# Fitting an antibody to HxsD

This site on HxsD, a His-Xaa-Ser system protein from an Elusimicrobiota bacterium, poses a mixed chemical problem. An acidic loop lies between a strand and a helix bearing both charged and greasy side chains, and a binder must replace the water it strips from their polar groups.

Target sequence: MKFKSKADTSVYSLEALKLASYILDEWQFKISTFGEIEVDGENPEKGFKELLNEALNQQCRIDLASKNSKIANIIITKAVLSALGEKEANK

Starting antibody Fv: VH: EVQLVESGGGLVQPGGSLRLSCAASGFTFSSYPMSWVRQAPGKGLEWVSVIHSSGSTYYADSVKGRFTISRHNSKNTLYLQMNSLRAEDTAVYYCARGNKSFDVWGQGTTVTVSS VL: DIVMTQSPSFLSASVGDRVTITCRASQGIDDINLAWYQQKPGKAPKLLIYAASYLQSGVPSRFSGSGSGTEFTLTISSLQPEDFATYYCQQSVSINSITFGQGTKLEIK

This is the structural model for those sequences.
């Protein structure tokens, strides 16, 4: 099942949306540079809401990383690695 | 260490059935999407199916209606029930962790469909 | 389905060479949906690069990925003897349609 919508890219950076989409295993996402989003999977409207929620978390990590570049490399690397195994952060 | 071990492959006649198993260890199995990926002799890789942690399942068109993926989370085991097997299903079948990319793979189990 | 076409299909190179393998998608894809694998004969594939440009843990830094839209590249900056293998790209745009490129066999010159 598919759901299409648009995210406000003045609120959600493209990088934050992409990292969030990788973490959310239940859905597949297409994200345009203009903030157009397609969600594929079961209950895709929920997937869109979860994407925006997770994107806020990723935006916070990105903002912190940009101010602390040494820590940023560690945090960004772990966030992307956790997208493949998001359960590491919860254990 | 993270490990996947497949079993249940063998020789079967066209129209026959097999059930593949994949034993997982070293990670919280129930928290990950799990996939089957196959490779015909001398050919490339072909995704077969995925089961998500929620239990949602998806199939390649080539196997839809004939194959059923399932998981038993308390046994850390992934299954593939293969029915109505055809010669073109002959391949090494890999158990893989993931749905977007596959970061852990088993050694594979060989399925041969031949009269 | 999105068709992934690799070039070249075969590549002969020497230790120390810089090697580039290209993967072209039949339609534009987001980089989050692109991965690269290495496979040696008789072995399972090994993930090298995910999300087009991110290095998997344990993979040597001589491997890198780049690209966007319809064209993606895997680069080995200085080829080592253990790098002779077949390489596959993979897309995951649709939840029910995941496809691999046909492979690029990298052989010793």
């Amino acid at each position: 099942m598919k759901f299409k919508s648009k995210a406000d890219t003045s609120v959600y950076s493209l990088e934050a949306l992409k990292l969030a989409s990788y973490i959310l295993d239940e859905w597949q996402f297409k994200i345009s540079t203009f903030g157009e989003i397609e969600v594929d999977g079961e209950n895709p409207e929920k997937g869109f809401k979860e994407l925006l929620n997770e994107a806020l978390n990723q935006q916070c990590r990105i903002d912190l990383a940009s101010k602390n570049s040494k820590i940023a490399n560690i945090i960004i690397t772990k966030a992307v690695l956790s997208a493949l195994g998001e359960k590491e952060a919860n254990k | 260490e993270v490990q996947l071990v497949e079993s249940g492959g063998g020789l079967v006649q066209p129209g026959g059935s097999l059930r593949l198993s994949c034993a997982a260890s070293g990670f919280t199995f129930s928290s990950y999407p799990m996939s089957w990926v196959r490779q015909a002799p001398g050919k490339g890789l072909e995704w077969v199916s995925v089961i998500h942690s929620s239990g949602s399942t998806y199939y390649a068109d080539s196997v839809k209606g004939r194959f059923t993926i399932s998981r038993h989370n308390s046994k850390n085991t992934l299954y593939l029930q293969m029915n109505s097997l055809r010669a073109e299903d002959t391949a090494v079948y890999y158990c893989a962790r993931g749905n977007k990319s596959f970061d852990v793979w088993g050694q594979g189990t060989t399925v041969t469909v031949s009269s | 389905d999105i068709v992934m076409t690799q070039s070249p299909s075969f590549l002969s190179a020497s230790v120390g060479d810089r090697v580039t393998i290209t993967c072209r998608a039949s339609q534009g894809i987001d980089d989050i949906n692109l991965a690269w694998y290495q496979q040696k004969p008789g072995k399972a594939p090994k993930l090298l690069i995910y999300a087009a440009s991110y290095l998997q843990s344990g993979v040597p830094s001589r491997f890198s990925g780049s690209g966007s839209g319809t064209e993606f590249t895997l680069t080995i900056s200085s080829l080592q003897p253990e790098d002779f293998a077949t390489y596959y790209c993979q897309q995951s745009v649709s939840i029910n349609s995941i496809t691999f490129g046909q492979g690029t066999k990298l052989e010793i010159k």

H: and L: mark the antibody's heavy and light chains, each numbered sequentially, and target residues have no prefix. All structures and binding effects are model predictions, and experiments might disagree. Each candidate is made from, and compared with, the best design so far, called the baseline.

## The acidic loop and its flanks

The first candidate combines H:S54->E in CDR-H2 with L:I95->V in CDR-L3. The serine hydrogen-bonds to E26, and the isoleucine rests against Q28 and D40. Predicted binding is weaker. No reliable pose emerges, but a new carboxylate beside E26 plausibly repels it.

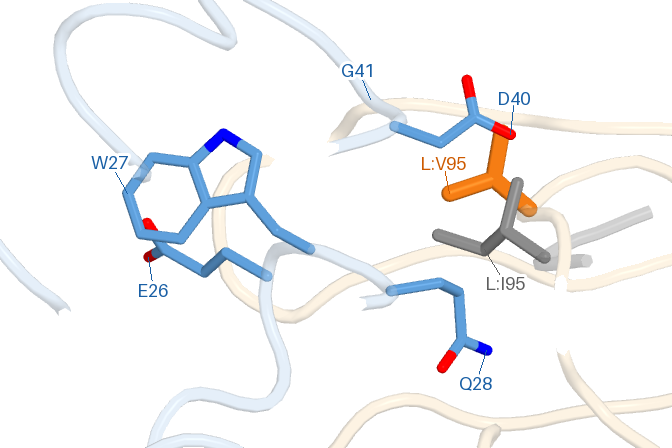
L:I95->V near Q28 and D40, with the old side chain gray, the new one orange and target residues blue. The close-ups each come from a single predicted structure, whose polar contacts are dashed; the description keeps to bonds found in a majority of the models.

Next come H:P33->V, at a CDR-H1 contact with D25, and L:Y54->I, where CDR-L2 grazes L19. Predicted affinity is essentially unchanged, so the baseline stays. Valine seems an adequate stand-in against D25, while isoleucine gives up only a marginal contact.

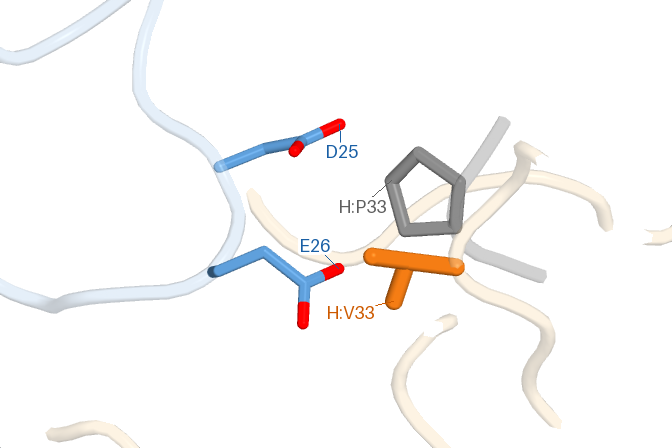
H:P33->V beside D25 and E26.

H:Y32->N and L:I32->A shrink CDR-H1 and CDR-L1 side chains that lean on K87 and K18, respectively. Predicted binding is about the same, and neither is kept. Both replacements only brush the target, but the pose shifts and H:K100 gains a hydrogen bond to the S21 backbone, perhaps compensating.

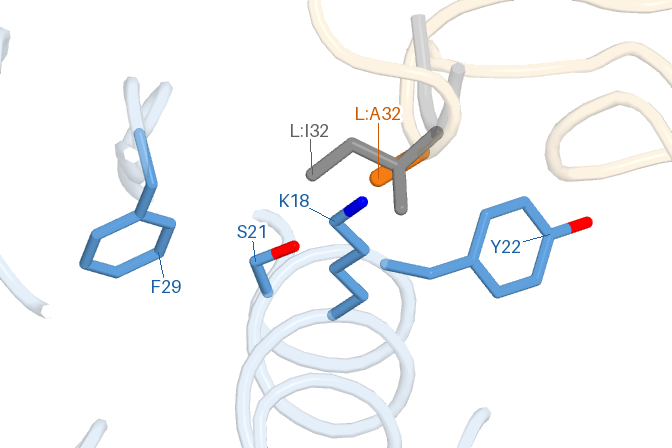
L:I32->A near K18, S21 and Y22.

H:S54->N, paired with L:I95->V, revisits the serine's bond to E26 and the isoleucine's contacts with Q28 and D40. Predicted affinity holds level, leaving the baseline in place. Asparagine lies against E26, while valine retains both neighbors and bonds to D40 through its own backbone. Since valine is tolerated here, glutamate is the likelier cause of the first candidate's loss.

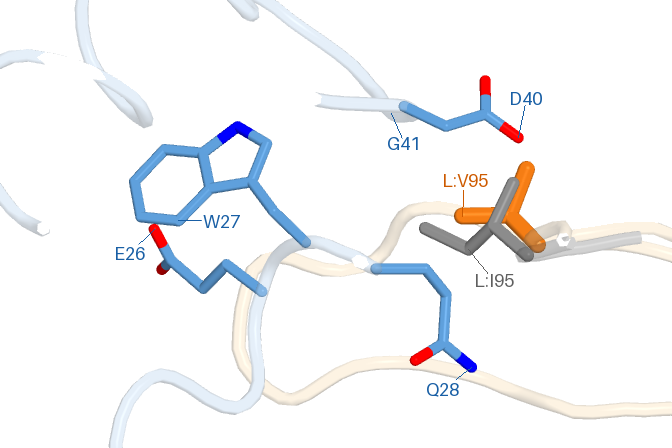
L:I95->V among W27, Q28 and D40.

H:Y32->E removes the ring touching K87, and H:Y58->S removes a CDR-H2 ring skimming G41 and E42. Predicted affinity decreases. Without a dependable pose, the added charge and the lost aromatic surface both remain possible causes.

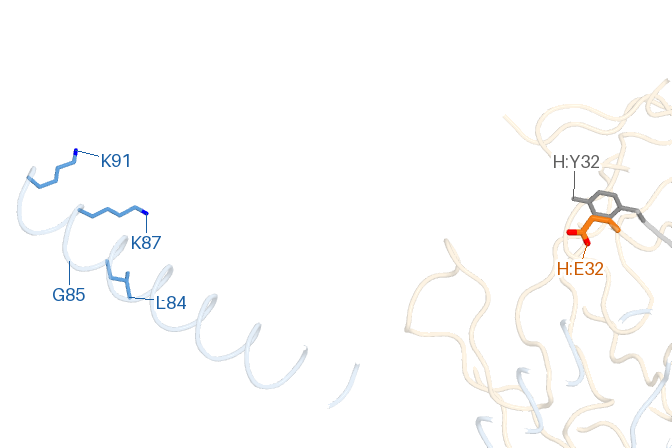
H:Y32->E near K87 and K91.

## Around Q28 and Y22

L:S92->Q and L:V93->W enlarge adjacent CDR-L3 residues that lightly touch Q28, with the valine also grazing K30. Predicted binding is stronger, and this becomes the baseline. Glutamine settles against Q28 and hydrogen-bonds to it through its own backbone, while tryptophan remains peripheral. A closer fit at Q28 probably helps, though the two mutations are not separated.

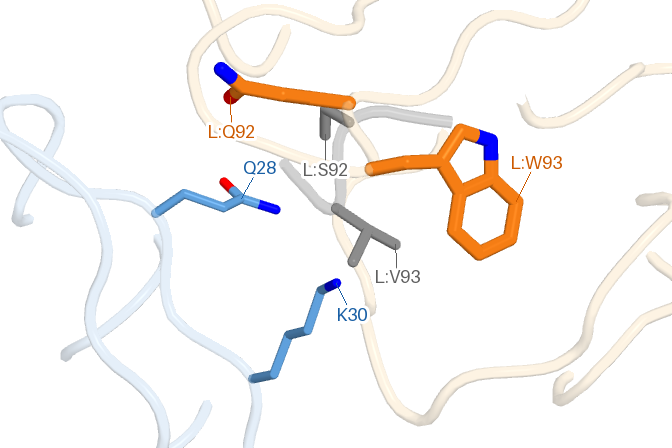
L:S92->Q and L:V93->W beside Q28 and K30.

L:Y50->N replaces a framework ring lying on Y22, and L:I95->N replaces a side chain nestled among W27, Q28, D40 and G41. Predicted affinity is far lower. The complex cannot be placed confidently, but small amides are probably poor substitutes at two nonpolar contacts.

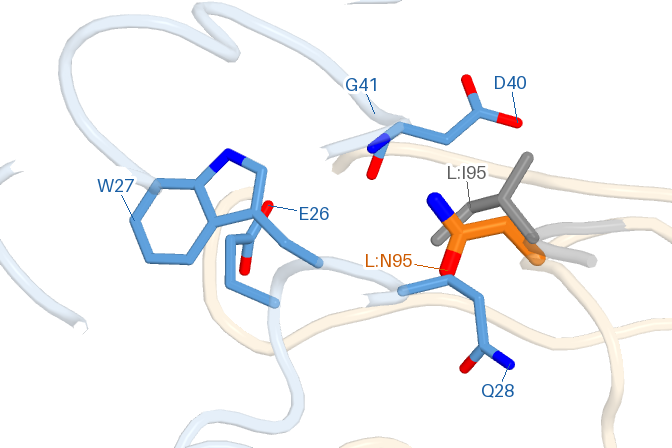
L:I95->N overlaid on the baseline pose, near W27, Q28 and D40.

H:P33->H changes the proline against D25, while L:Q92->S reverts the glutamine engaging Q28. Predicted binding weakens. Histidine hydrogen-bonds to both the side chain and backbone of D25, and CDR-H2 gains bonds to E26. However, serine scarcely reaches Q28, and CDR-H3 loses contacts with Y22 and the W27 backbone. Those losses apparently outweigh the new bonds.

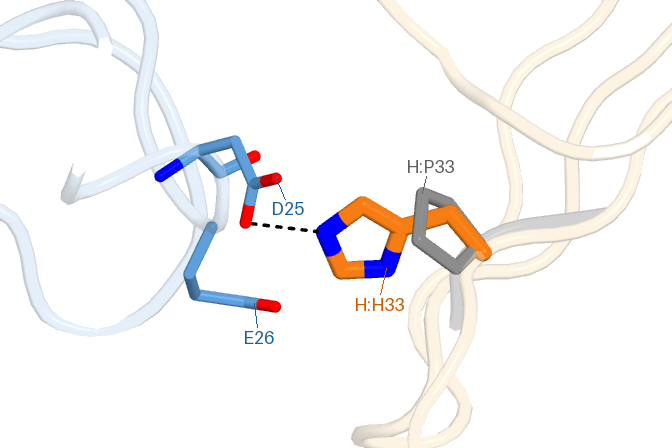
H:P33->H by D25 and E26, with the old binder overlaid on the new pose.

H:S101->I in CDR-H3 and L:Q92->I put branched hydrocarbons at residues that hydrogen-bond to Y22 and Q28, respectively. Predicted affinity decreases sharply, and no trustworthy pose results. Isoleucine lacks serine's hydroxyl, and its branching may crowd the backbone's approach to Q28, so either mutation could be responsible.

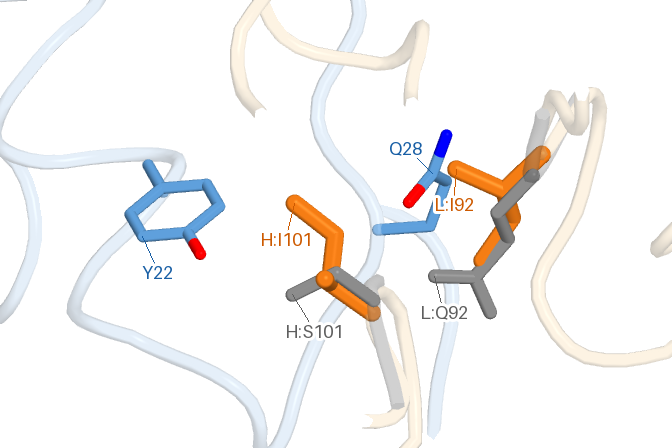
H:S101->I and L:Q92->I overlaid on the baseline pose, with Y22 and Q28.

## D25 and the rim

H:Y32->R replaces a tyrosine with no stable contact in the current baseline, and L:N33->D alters a CDR-L1 residue just touching Q28. Predicted affinity increases, and both are carried forward. Arginine forms a salt bridge with D25, and aspartate hydrogen-bonds to Q28, while H:S53 takes over from H:S54 in bonding to E26. Both mutations plausibly contribute by giving polar target groups complementary partners.

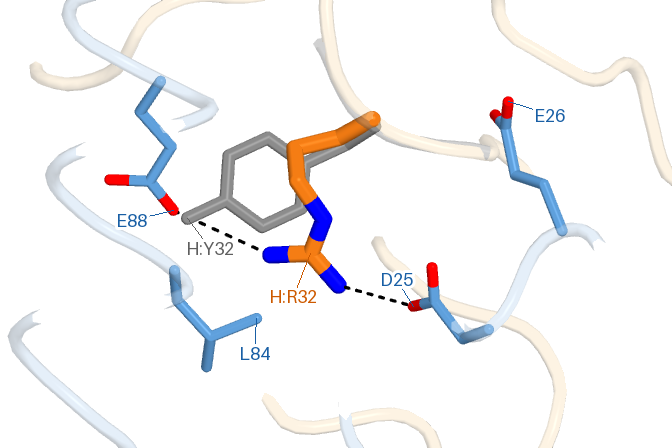
H:Y32->R near D25 and E26, with the old binder overlaid on the new pose.

H:S54->L changes a serine now only brushing E26 and E42, and L:D30->Y replaces a CDR-L1 aspartate salt-bridged to K18. Predicted binding is much the same, so the baseline stands. Leucine meets E42, while tyrosine covers K30 and I31 and bonds to the I31 backbone. This looks like an even trade for the salt bridge.

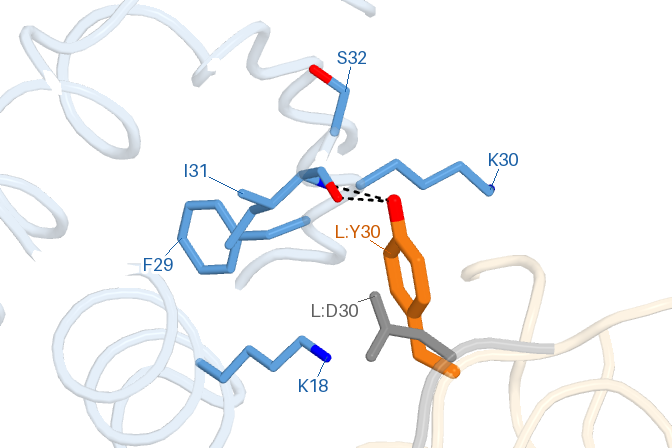
L:D30->Y near K18, K30 and I31.

H:F27->W enlarges a CDR-H1 residue lacking any consistent target contact, alongside H:S56->V, where CDR-H2 grazes E42. There is little change in predicted affinity, and neither is retained. Tryptophan reaches E88 and valine contacts E42, but E88 now also lies near H:D103, whose like charge may cancel any benefit.

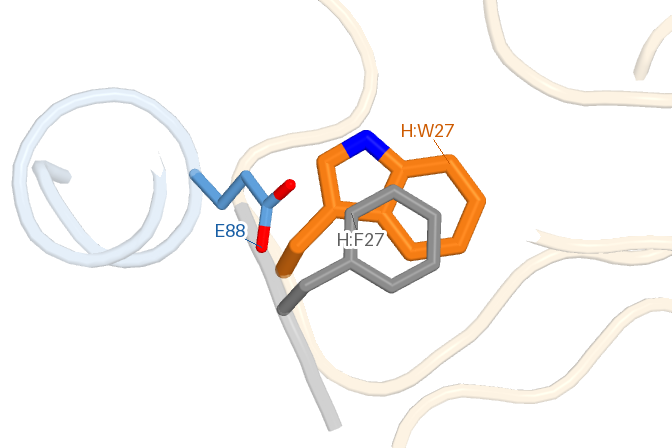
H:F27->W beside E88.

H:P33->S removes the ring resting on D25 and E26, while H:D103->R reverses a CDR-H3 charge with no steady target partner. Predicted binding is much weaker. Serine bonds to D25 and arginine to the G85 backbone, but the H:R32 salt bridge and the H:S53 backbone bond to E26 disappear. The new bonds seem to cost a better arrangement on the acidic loop.

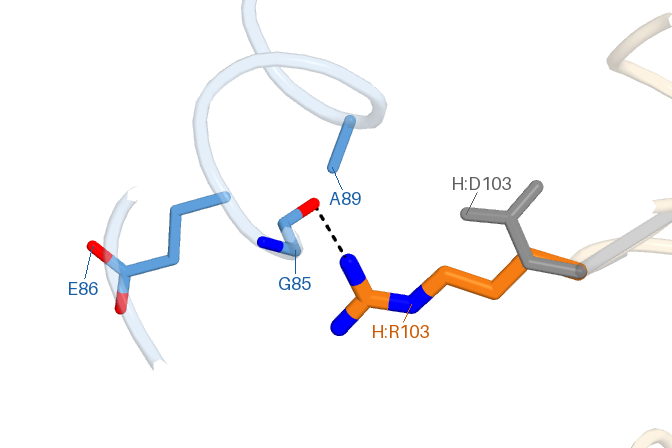
H:D103->R near G85 and E86, with the old binder overlaid on the new pose.

## The helix face and adjoining loop

L:Y50->W expands the ring against Y22, and L:N96->D changes a CDR-L3 residue making no lasting target contact. Predicted affinity is higher, and both join the baseline. Tryptophan spans L19 and Y22, while aspartate stays unengaged. Broader hydrophobic coverage is the likelier explanation, although an indirect effect of the charge remains possible.

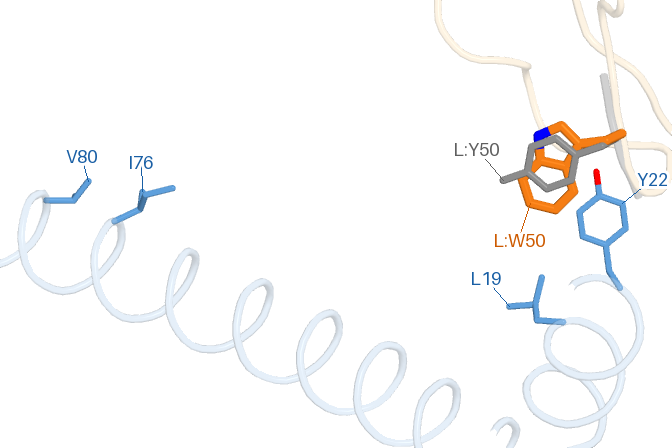
L:Y50->W with L19, Y22, I76 and V80.

H:R32->N replaces the arginine paired with D25, while H:H52->R introduces one where a CDR-H2 histidine sits against E26. Predicted affinity is much lower. Asparagine makes no steady contact, and the new arginine bonds to the D25 backbone without restoring the salt bridge. Placement of the charge appears to matter, though losing histidine may also hurt.

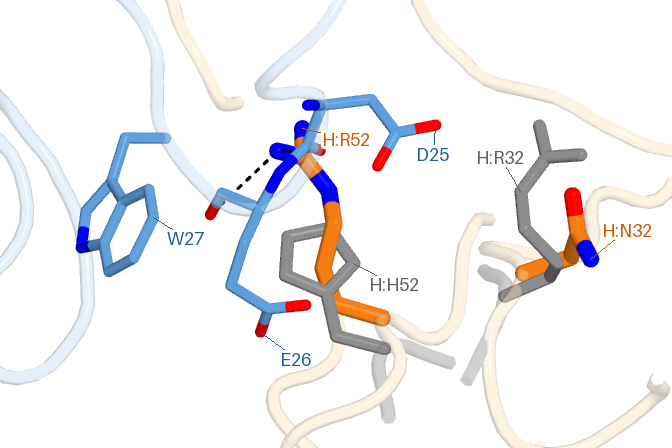
H:R32->N and H:H52->R around D25, E26 and W27.

## The whole interface

The best design carries H:Y32->R, L:N33->D, L:Y50->W, L:S92->Q, L:V93->W and L:N96->D. Its predicted binding is far stronger than the starting antibody's, with moderate confidence in the modelled interface.

Final sequence: VH: EVQLVESGGGLVQPGGSLRLSCAASGFTFSSRPMSWVRQAPGKGLEWVSVIHSSGSTYYADSVKGRFTISRHNSKNTLYLQMNSLRAEDTAVYYCARGNKSFDVWGQGTTVTVSS VL: DIVMTQSPSFLSASVGDRVTITCRASQGIDDIDLAWYQQKPGKAPKLLIWAASYLQSGVPSRFSGSGSGTEFTLTISSLQPEDFATYYCQQQWSIDSITFGQGTKLEIK

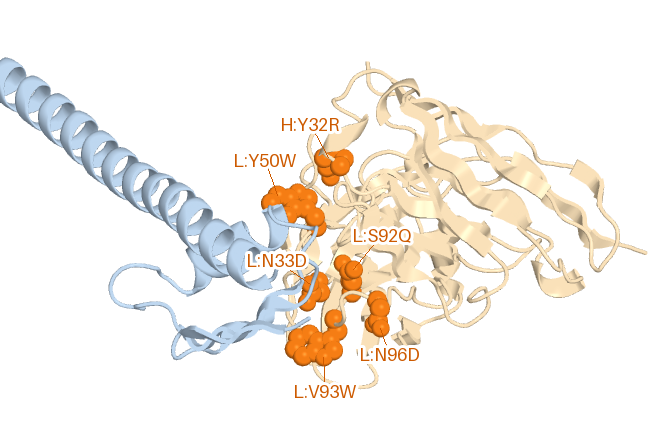
The final complex, with the target pale blue, the binder pale orange and mutated side chains as orange spheres.

At the acidic loop, the predictions favor a long cation, H:R32, reaching D25, with H:P33, H:H52 and the H:S53 hydroxyl fitted around E26. On the helix, they favor a broad aromatic, L:W50, over L19 and Y22. The best design also retains H:K100 and the small H:S101 hydroxyl at Y22, and the acids L:D30 and L:D31 at K18. Q28 is best served by hydrogen bonds from L:D33 and the backbones of L:Q92 and L:W93, beside a branched hydrophobe such as L:I95.

Because mutations come in pairs, individual preferences are inferences. The predictions argue against adding acid beside the acidic loop, swapping nonpolar contacts for small amides, and gaining hydrogen bonds at the expense of the D25 salt bridge or the Y22 contacts. Extra packing at the rim brings no clear predicted gain.